Nanobody design against a bacterial PspA-associated domain-containing protein

The site on this bacterial PspA-associated domain-containing protein poses a mixed chemical problem. A loop carries acidic side chains next to a leucine and a histidine, while nearby strands present an arginine and an isoleucine. A binder has to accommodate both signs of charge, nonpolar side chains and the loop's polar backbone within one small area.

Target sequence: MIVRIATEGQYKLADEAADRLNKLDNDAVAAAEAGDEPRFLELFAQIISVIRTEGTPLPADELHGSDVIVPPPDTSYEEARHEFTGDGLIPG

Starting nanobody (VHH) sequence: QLQLVESGGGLVQAGGSMRLSCAASGTLTIYAMGWHRQAPGKQRELVAKIDEGIIYYDDSVKGRFTISRDNTKNTVYLQMNSLKVEDTAVYYCAAGTYERPSDVYWGQGTQVTVSS

Structure prediction before any mutation:
Amino acid sequence: MIVRIATEGQYKLADEAADRLNKLDNDAVAAAEAGDEPRFLELFAQIISVIRTEGTPLPADELHGSDVIVPPPDTSYEEARHEFTGDGLIPG
Amino acid sequence: QLQLVESGGGLVQAGGSMRLSCAASGTLTIYAMGWHRQAPGKQRELVAKIDEGIIYYDDSVKGRFTISRDNTKNTVYLQMNSLKVEDTAVYYCAAGTYERPSDVYWGQGTQVTVSS
Repeated sequence: MIVRIATEGQYKLADEAADRLNKLDNDAVAAAEAGDEPRFLELFAQIISVIRTEGTPLPADELHGSDVIVPPPDTSYEEARHEFTGDGLIPG
Repeated sequence: QLQLVESGGGLVQAGGSMRLSCAASGTLTIYAMGWHRQAPGKQRELVAKIDEGIIYYDDSVKGRFTISRDNTKNTVYLQMNSLKVEDTAVYYCAAGTYERPSDVYWGQGTQVTVSS
């Protein structure tokens, strides 16, 4: 899985990390739907952390598509929650 | 849909200059645009890109090539100065979009030939 954190870069995630990310994504959708801002922001921070710590950065000398684009970590709650609707960031 | 149309290629003497243009048409929101090239018998390689405002150049073109983008027209340019015979290739425009992030869109390519 190739994940882009907008304005930061692209990371390659192995299947186990992608599965953890998908679970966090689903939980973030539920928190956003419930209007639970503190819970949502905690989950969004965990999503960013999984990508940054378990992913392998792609080099800048390539242009790749991404399977998913994640909002930047400094995105406001209102803007970020709009990306976590329906199926969330990760299809399927 | 996104369509990329390159222009500006042709024949140039070594030491000369050339400017390539790539116009994107469509409704998709572009986060990155760039130029690749493929020389005869070689793999296609990234030359330069603008990716969310961050500019990259391949080492072989640094100081000679300048990439720029006009966001109001969804157009990317490649100014090529101090051209060398080694720069002879087909140059391809490429773009990535937020709406279809797994896709890279490609132009048909434009030939650049540098003669000594």

All structures and binding changes described here come from a model's predictions, not from laboratory measurements. Residues are numbered sequentially along each chain, without an antibody numbering scheme. Each design makes a replacement in the running best, which at first is the starting nanobody.

A32V enlarges a CDR1 alanine that has no steady contact with the target. The design is predicted to bind about as well as the start, so the alanine stays. The valine reaches target L63, but this added nonpolar contact appears to be worth little.

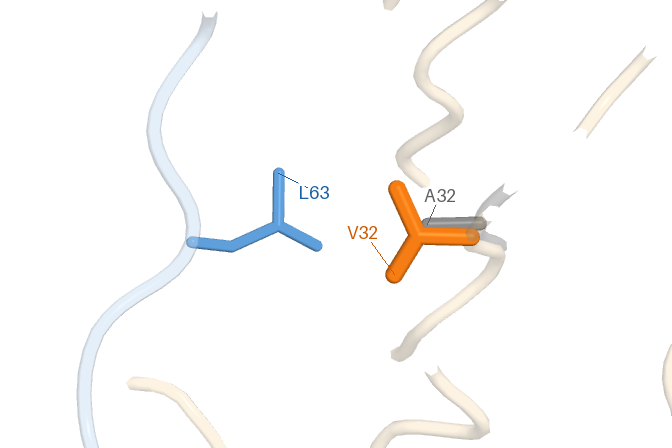
A32V near target L63, with the old side chain in gray, the new one in orange and the target in blue. Dashes in these pictures mark polar contacts in a single prediction; some don't hold up in repeat predictions, and the text doesn't count them.

E52Q puts an amide in place of a CDR2 carboxylate. The glutamate forms a salt bridge with target R4, rests against target A6 and hydrogen-bonds to the backbone of target T7. By the model, this design is less likely to bind. It has no reliable pose from which to read contacts, though losing the charge that pairs with R4 is a plausible cause.

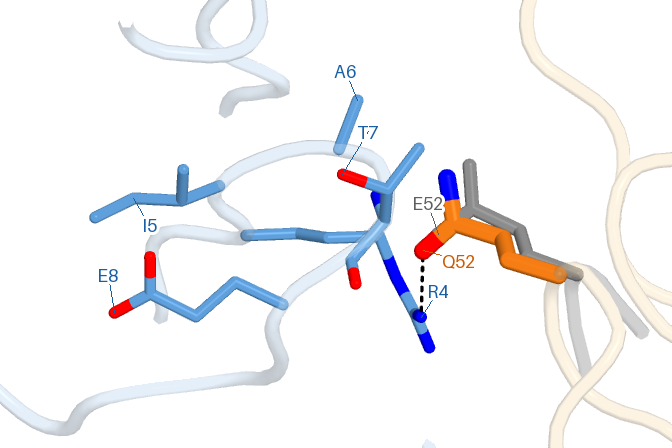
E52Q with target R4, A6 and T7.

G96L adds a side chain in CDR3, where the glycine makes no lasting contact with the target. The design is predicted to bind better and becomes the running best. The leucine lies against target L63 and H64, while binder V104 stops packing against L63 and binder P101 against target S66. Covering the loop from position 96 probably outweighs those losses.

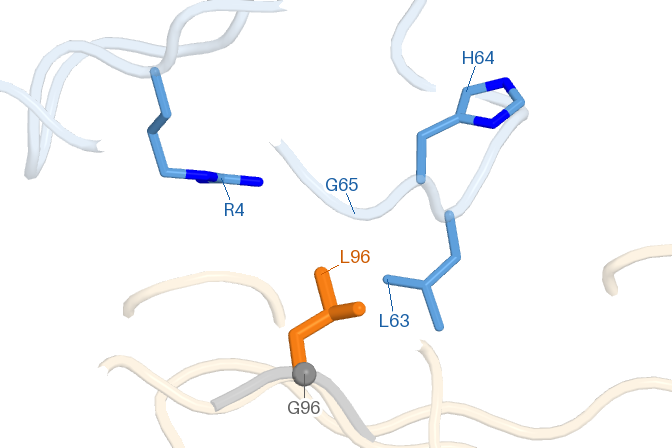
G96L beside target L63, H64 and G65.

V104Y replaces a CDR3 valine that now only grazes target L63, H64 and G65. Predicted binding is far worse, and the model cannot place the nanobody with confidence. The tyrosine ring may be too large for the space beside the target loop.

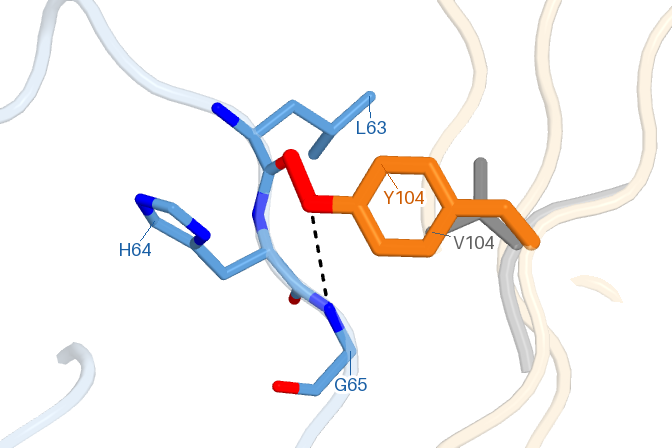
V104Y alongside target L63, H64 and G65.

P101W changes the CDR3 proline that shares a backbone hydrogen bond with target S66 and leans on target I69. This design is far less likely to bind, by the model. No dependable pose emerges. Proline restricts the backbone, so the replacement may remove a shape that CDR3 needs while also adding considerable bulk.

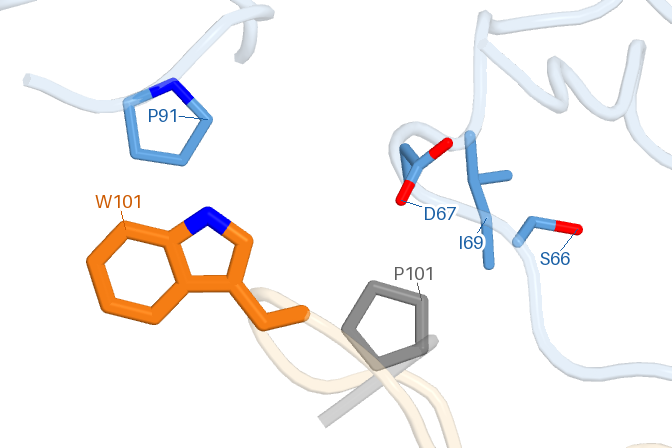
P101W laid onto the earlier design's pose, with target S66, D67, I69 and P91.

Y31L exchanges a CDR1 tyrosine, which packs against target R4 and I69, for a smaller aliphatic residue. The result is more likely to bind, by the model, and the running best now carries Y31L/G96L. The leucine only brushes R4 and I69, and binder K49 gains contact with target L63. Since direct contact at position 31 shrinks, the benefit may come from letting the rest of the interface settle more comfortably.

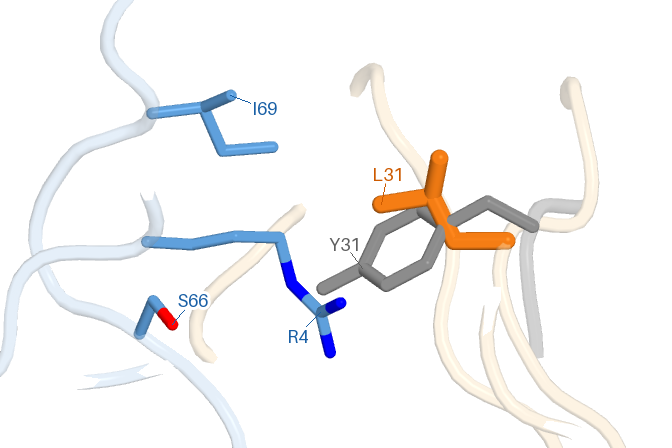
Y31L with target R4, S66 and I69.

A32I places a larger, branched side chain at the CDR1 alanine, which in the running best just reaches target L63. The design is predicted to bind far worse. The isoleucine makes only glancing contact with target R4 and L63. Binder K49 loses its packing on L63, while binder V104 meets L63 and binder L96 meets target G65. The extra bulk may shift the loop. Valine was tolerated here, but it is smaller and was tried before either leucine was present.

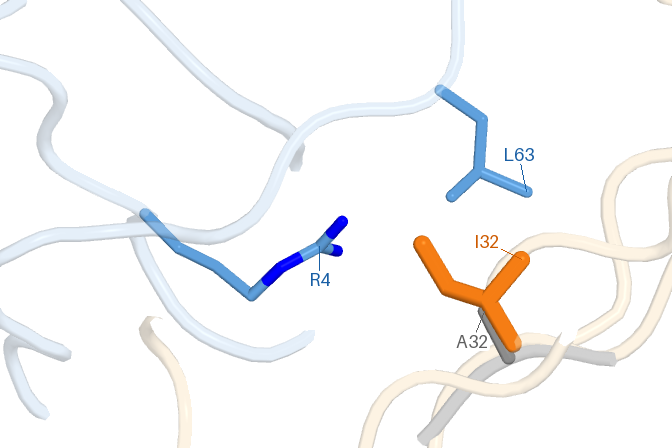
A32I near target R4 and L63.

E52Y puts an aromatic ring where the binder's glutamate pairs with target R4 and hydrogen-bonds to the backbone of target T7. Binding is predicted to be worse. The tyrosine rests on T7 and binder L31 packs against R4, but the glutamate's polar interactions are gone. Glutamine and tyrosine both fall short here, which suggests that the negative charge matters.

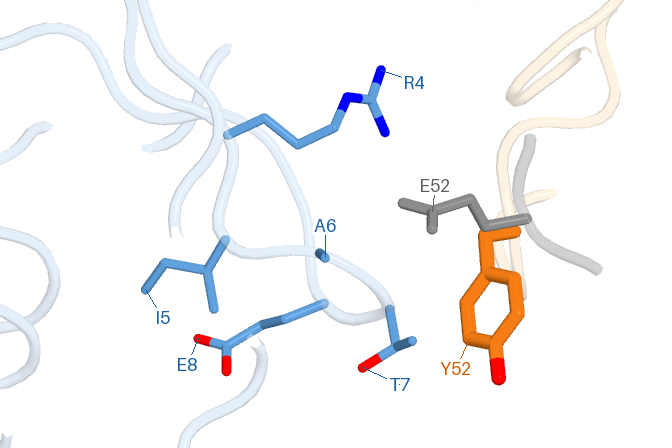
E52Y beside target R4, A6 and T7.

Y56F removes the hydroxyl from a CDR2 tyrosine lying against target A60 and D61. By the model, the likelihood of binding is essentially unchanged, and the tyrosine is retained. Phenylalanine covers the same residues, so the ring seems to supply the contact without help from the hydroxyl.

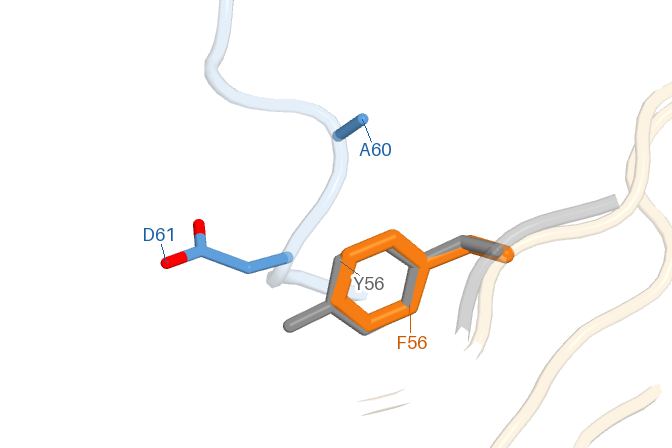
Y56F with target A60 and D61.

P101Y replaces the binder's proline, which at this stage packs against target S66 and I69 and keeps its backbone hydrogen bond to S66. The design is predicted to bind far worse, and its placement on the target is uncertain. As with tryptophan, lost backbone restraint or excess bulk could be responsible, and these aromatic replacements cannot separate the two.

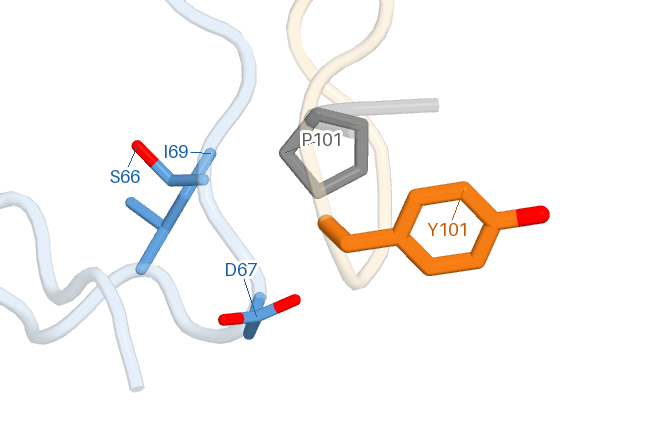
P101Y near target S66, D67 and I69.

D51E lengthens a CDR2 aspartate that forms a salt bridge with target R4. The model finds the design about as likely to bind as the running best, which keeps its aspartate. The glutamate preserves the salt bridge, although binder K49 no longer packs against target L63. The position appears to accept either length when the charge is conserved.

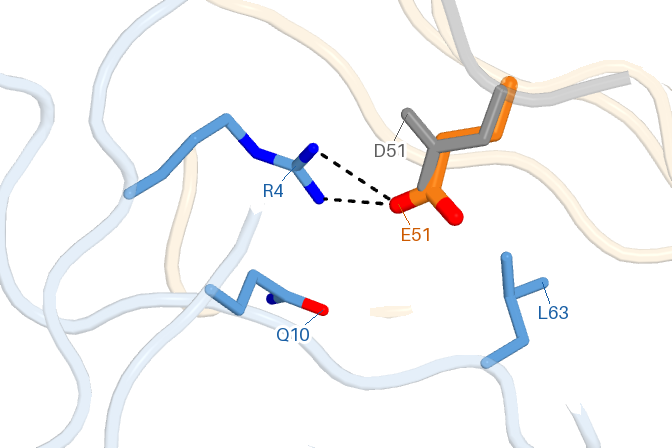
D51E with target R4, Q10 and L63.

L31F returns a ring to CDR1, where the leucine lightly touches target R4 and I69. This design is less likely to bind, by the model. Phenylalanine packs against both residues, as the original tyrosine did. Both aromatics trail leucine, which points to the ring as the likely drawback, more than to tyrosine's hydroxyl.

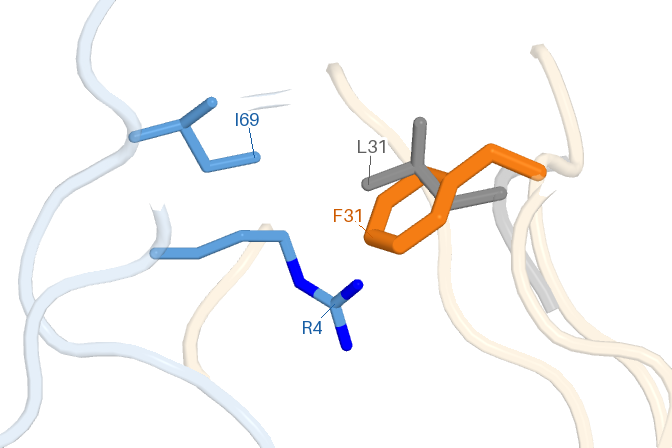
L31F beside target R4 and I69.

Y98T shortens a CDR3 tyrosine that sits against target I69 and hydrogen-bonds to target E83. Predicted binding stays about level, and the replacement is not carried forward. The threonine scarcely reaches I69 and loses the bond to E83, suggesting that these tyrosine contacts add little overall.

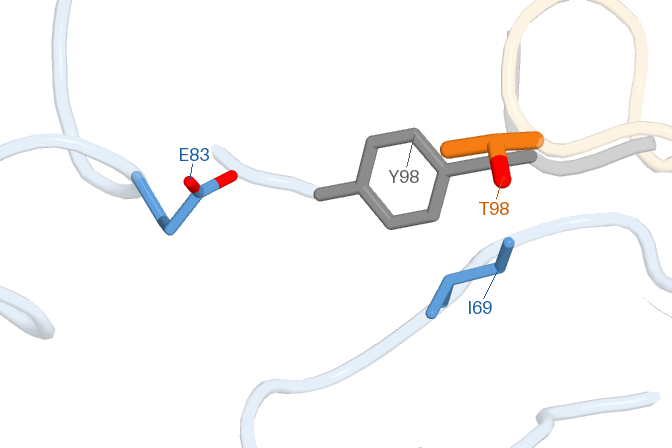
Y98T with target I69 and E83.

A94V enlarges an alanine at the base of CDR3 that has only faint contact with target L63. By the model, the design is far less likely to bind. The valine packs against L63, but binder H36 and K49 lose their packing on that residue, and binder L46 loses target E62. New contacts from binder R100 to target G88 and L89, and from binder S102 to target S66, do not compensate. The valine probably pushes the target loop away from the nanobody framework.

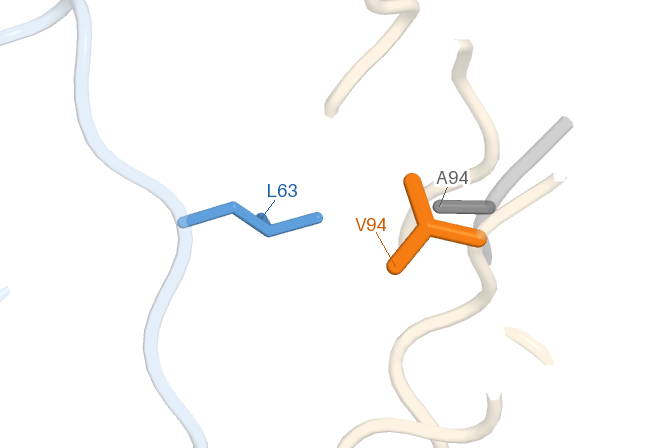
A94V next to target L63.

L31M substitutes a flexible, unbranched side chain for the binder leucine that skims target R4 and I69. The design is predicted to bind about equally well, so leucine remains. Methionine packs against both residues, while binder Y98 gives up its packing on I69. Contact from position 31 therefore seems acceptable in itself, and the aromatics may suffer from their rigid bulk.

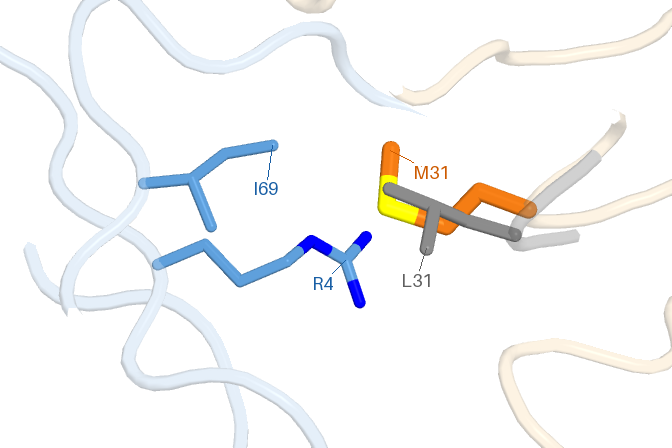
L31M near target R4 and I69.

S102R puts a long, positive side chain on a CDR3 residue whose backbone hydrogen-bonds to that of target S66. The prediction is for far worse binding. The arginine keeps that bond and packs against target S66 and I69, but binder P101 loses both its backbone bond to S66 and its contact with I69. Binder V104 takes over from K49 against target L63, and binder R100 reaches target P91. The arginine appears to gain its contacts by displacing the neighboring proline.

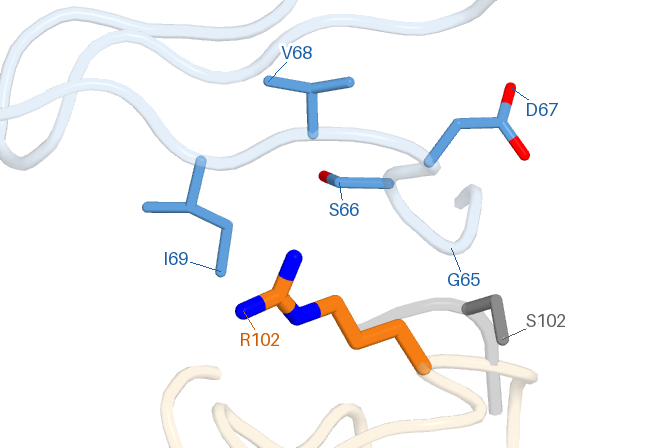
S102R alongside target G65 through I69, including S66.

A94M introduces a long, flexible side chain at the binder alanine that lies just within reach of target L63. This design is predicted to bind far worse. The methionine and binder A32 both pack against L63, but binder H36 loses L63, binder L46 loses target E62, and binder P101 loses its backbone bond to target S66. Valine and methionine disturb the same framework contacts despite their different shapes, so size is the likely problem.

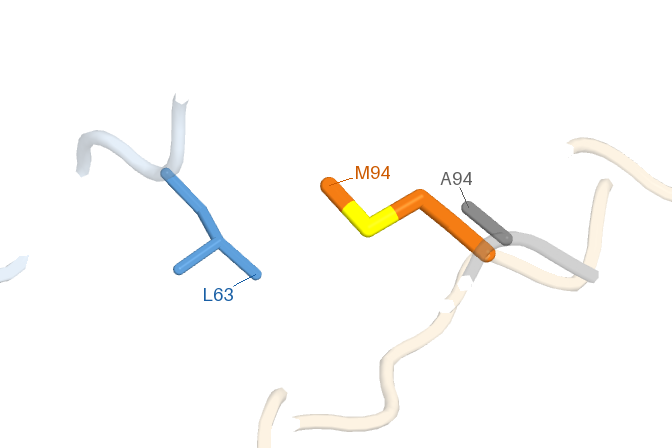
A94M beside target L63.

The best design overall is Y31L/G96L. It is predicted to bind far better than the starting nanobody, although the modelled interface is only moderately confident.

Final sequence: QLQLVESGGGLVQAGGSMRLSCAASGTLTILAMGWHRQAPGKQRELVAKIDEGIIYYDDSVKGRFTISRDNTKNTVYLQMNSLKVEDTAVYYCAALTYERPSDVYWGQGTQVTVSS

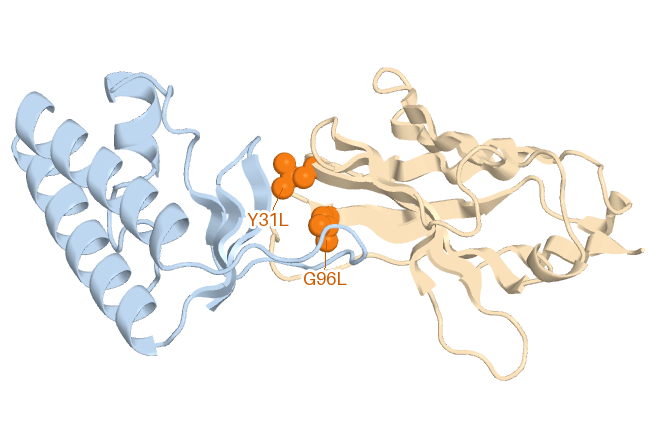
The final complex, with the target in pale blue, the binder in pale orange and the Y31L/G96L side chains as orange spheres.

The predictions favor a binder that surrounds target L63 without crowding it. Leucine at binder position 96 covers target L63 and H64, with binder H36 and K49 also against L63. Binder L46 and Y56 rest on the target's A60 to E62 stretch, and K49 hydrogen-bonds to its backbone. Either tyrosine or phenylalanine serves at 56, while the roles of H36, L46 and K49 rest on modelled contacts alone, since none was replaced.

Opposite target R4, the predictions favor acidic side chains: glutamate at binder position 52, and aspartate or glutamate at 51. Binder position 31 does best with a nonaromatic hydrophobic residue, leucine or methionine. Binder P101 and S102 are worth keeping for their backbone pairing with target S66, whereas position 98 accepts threonine as well as tyrosine. The replacements to avoid in the binder are neutral residues at 52, aromatic rings at 31, 101 or 104, arginine at 102, isoleucine at 32 and added bulk at 94. On this target, a larger side chain that gains contacts of its own is often predicted to bind worse, probably because it disturbs those of its neighbors.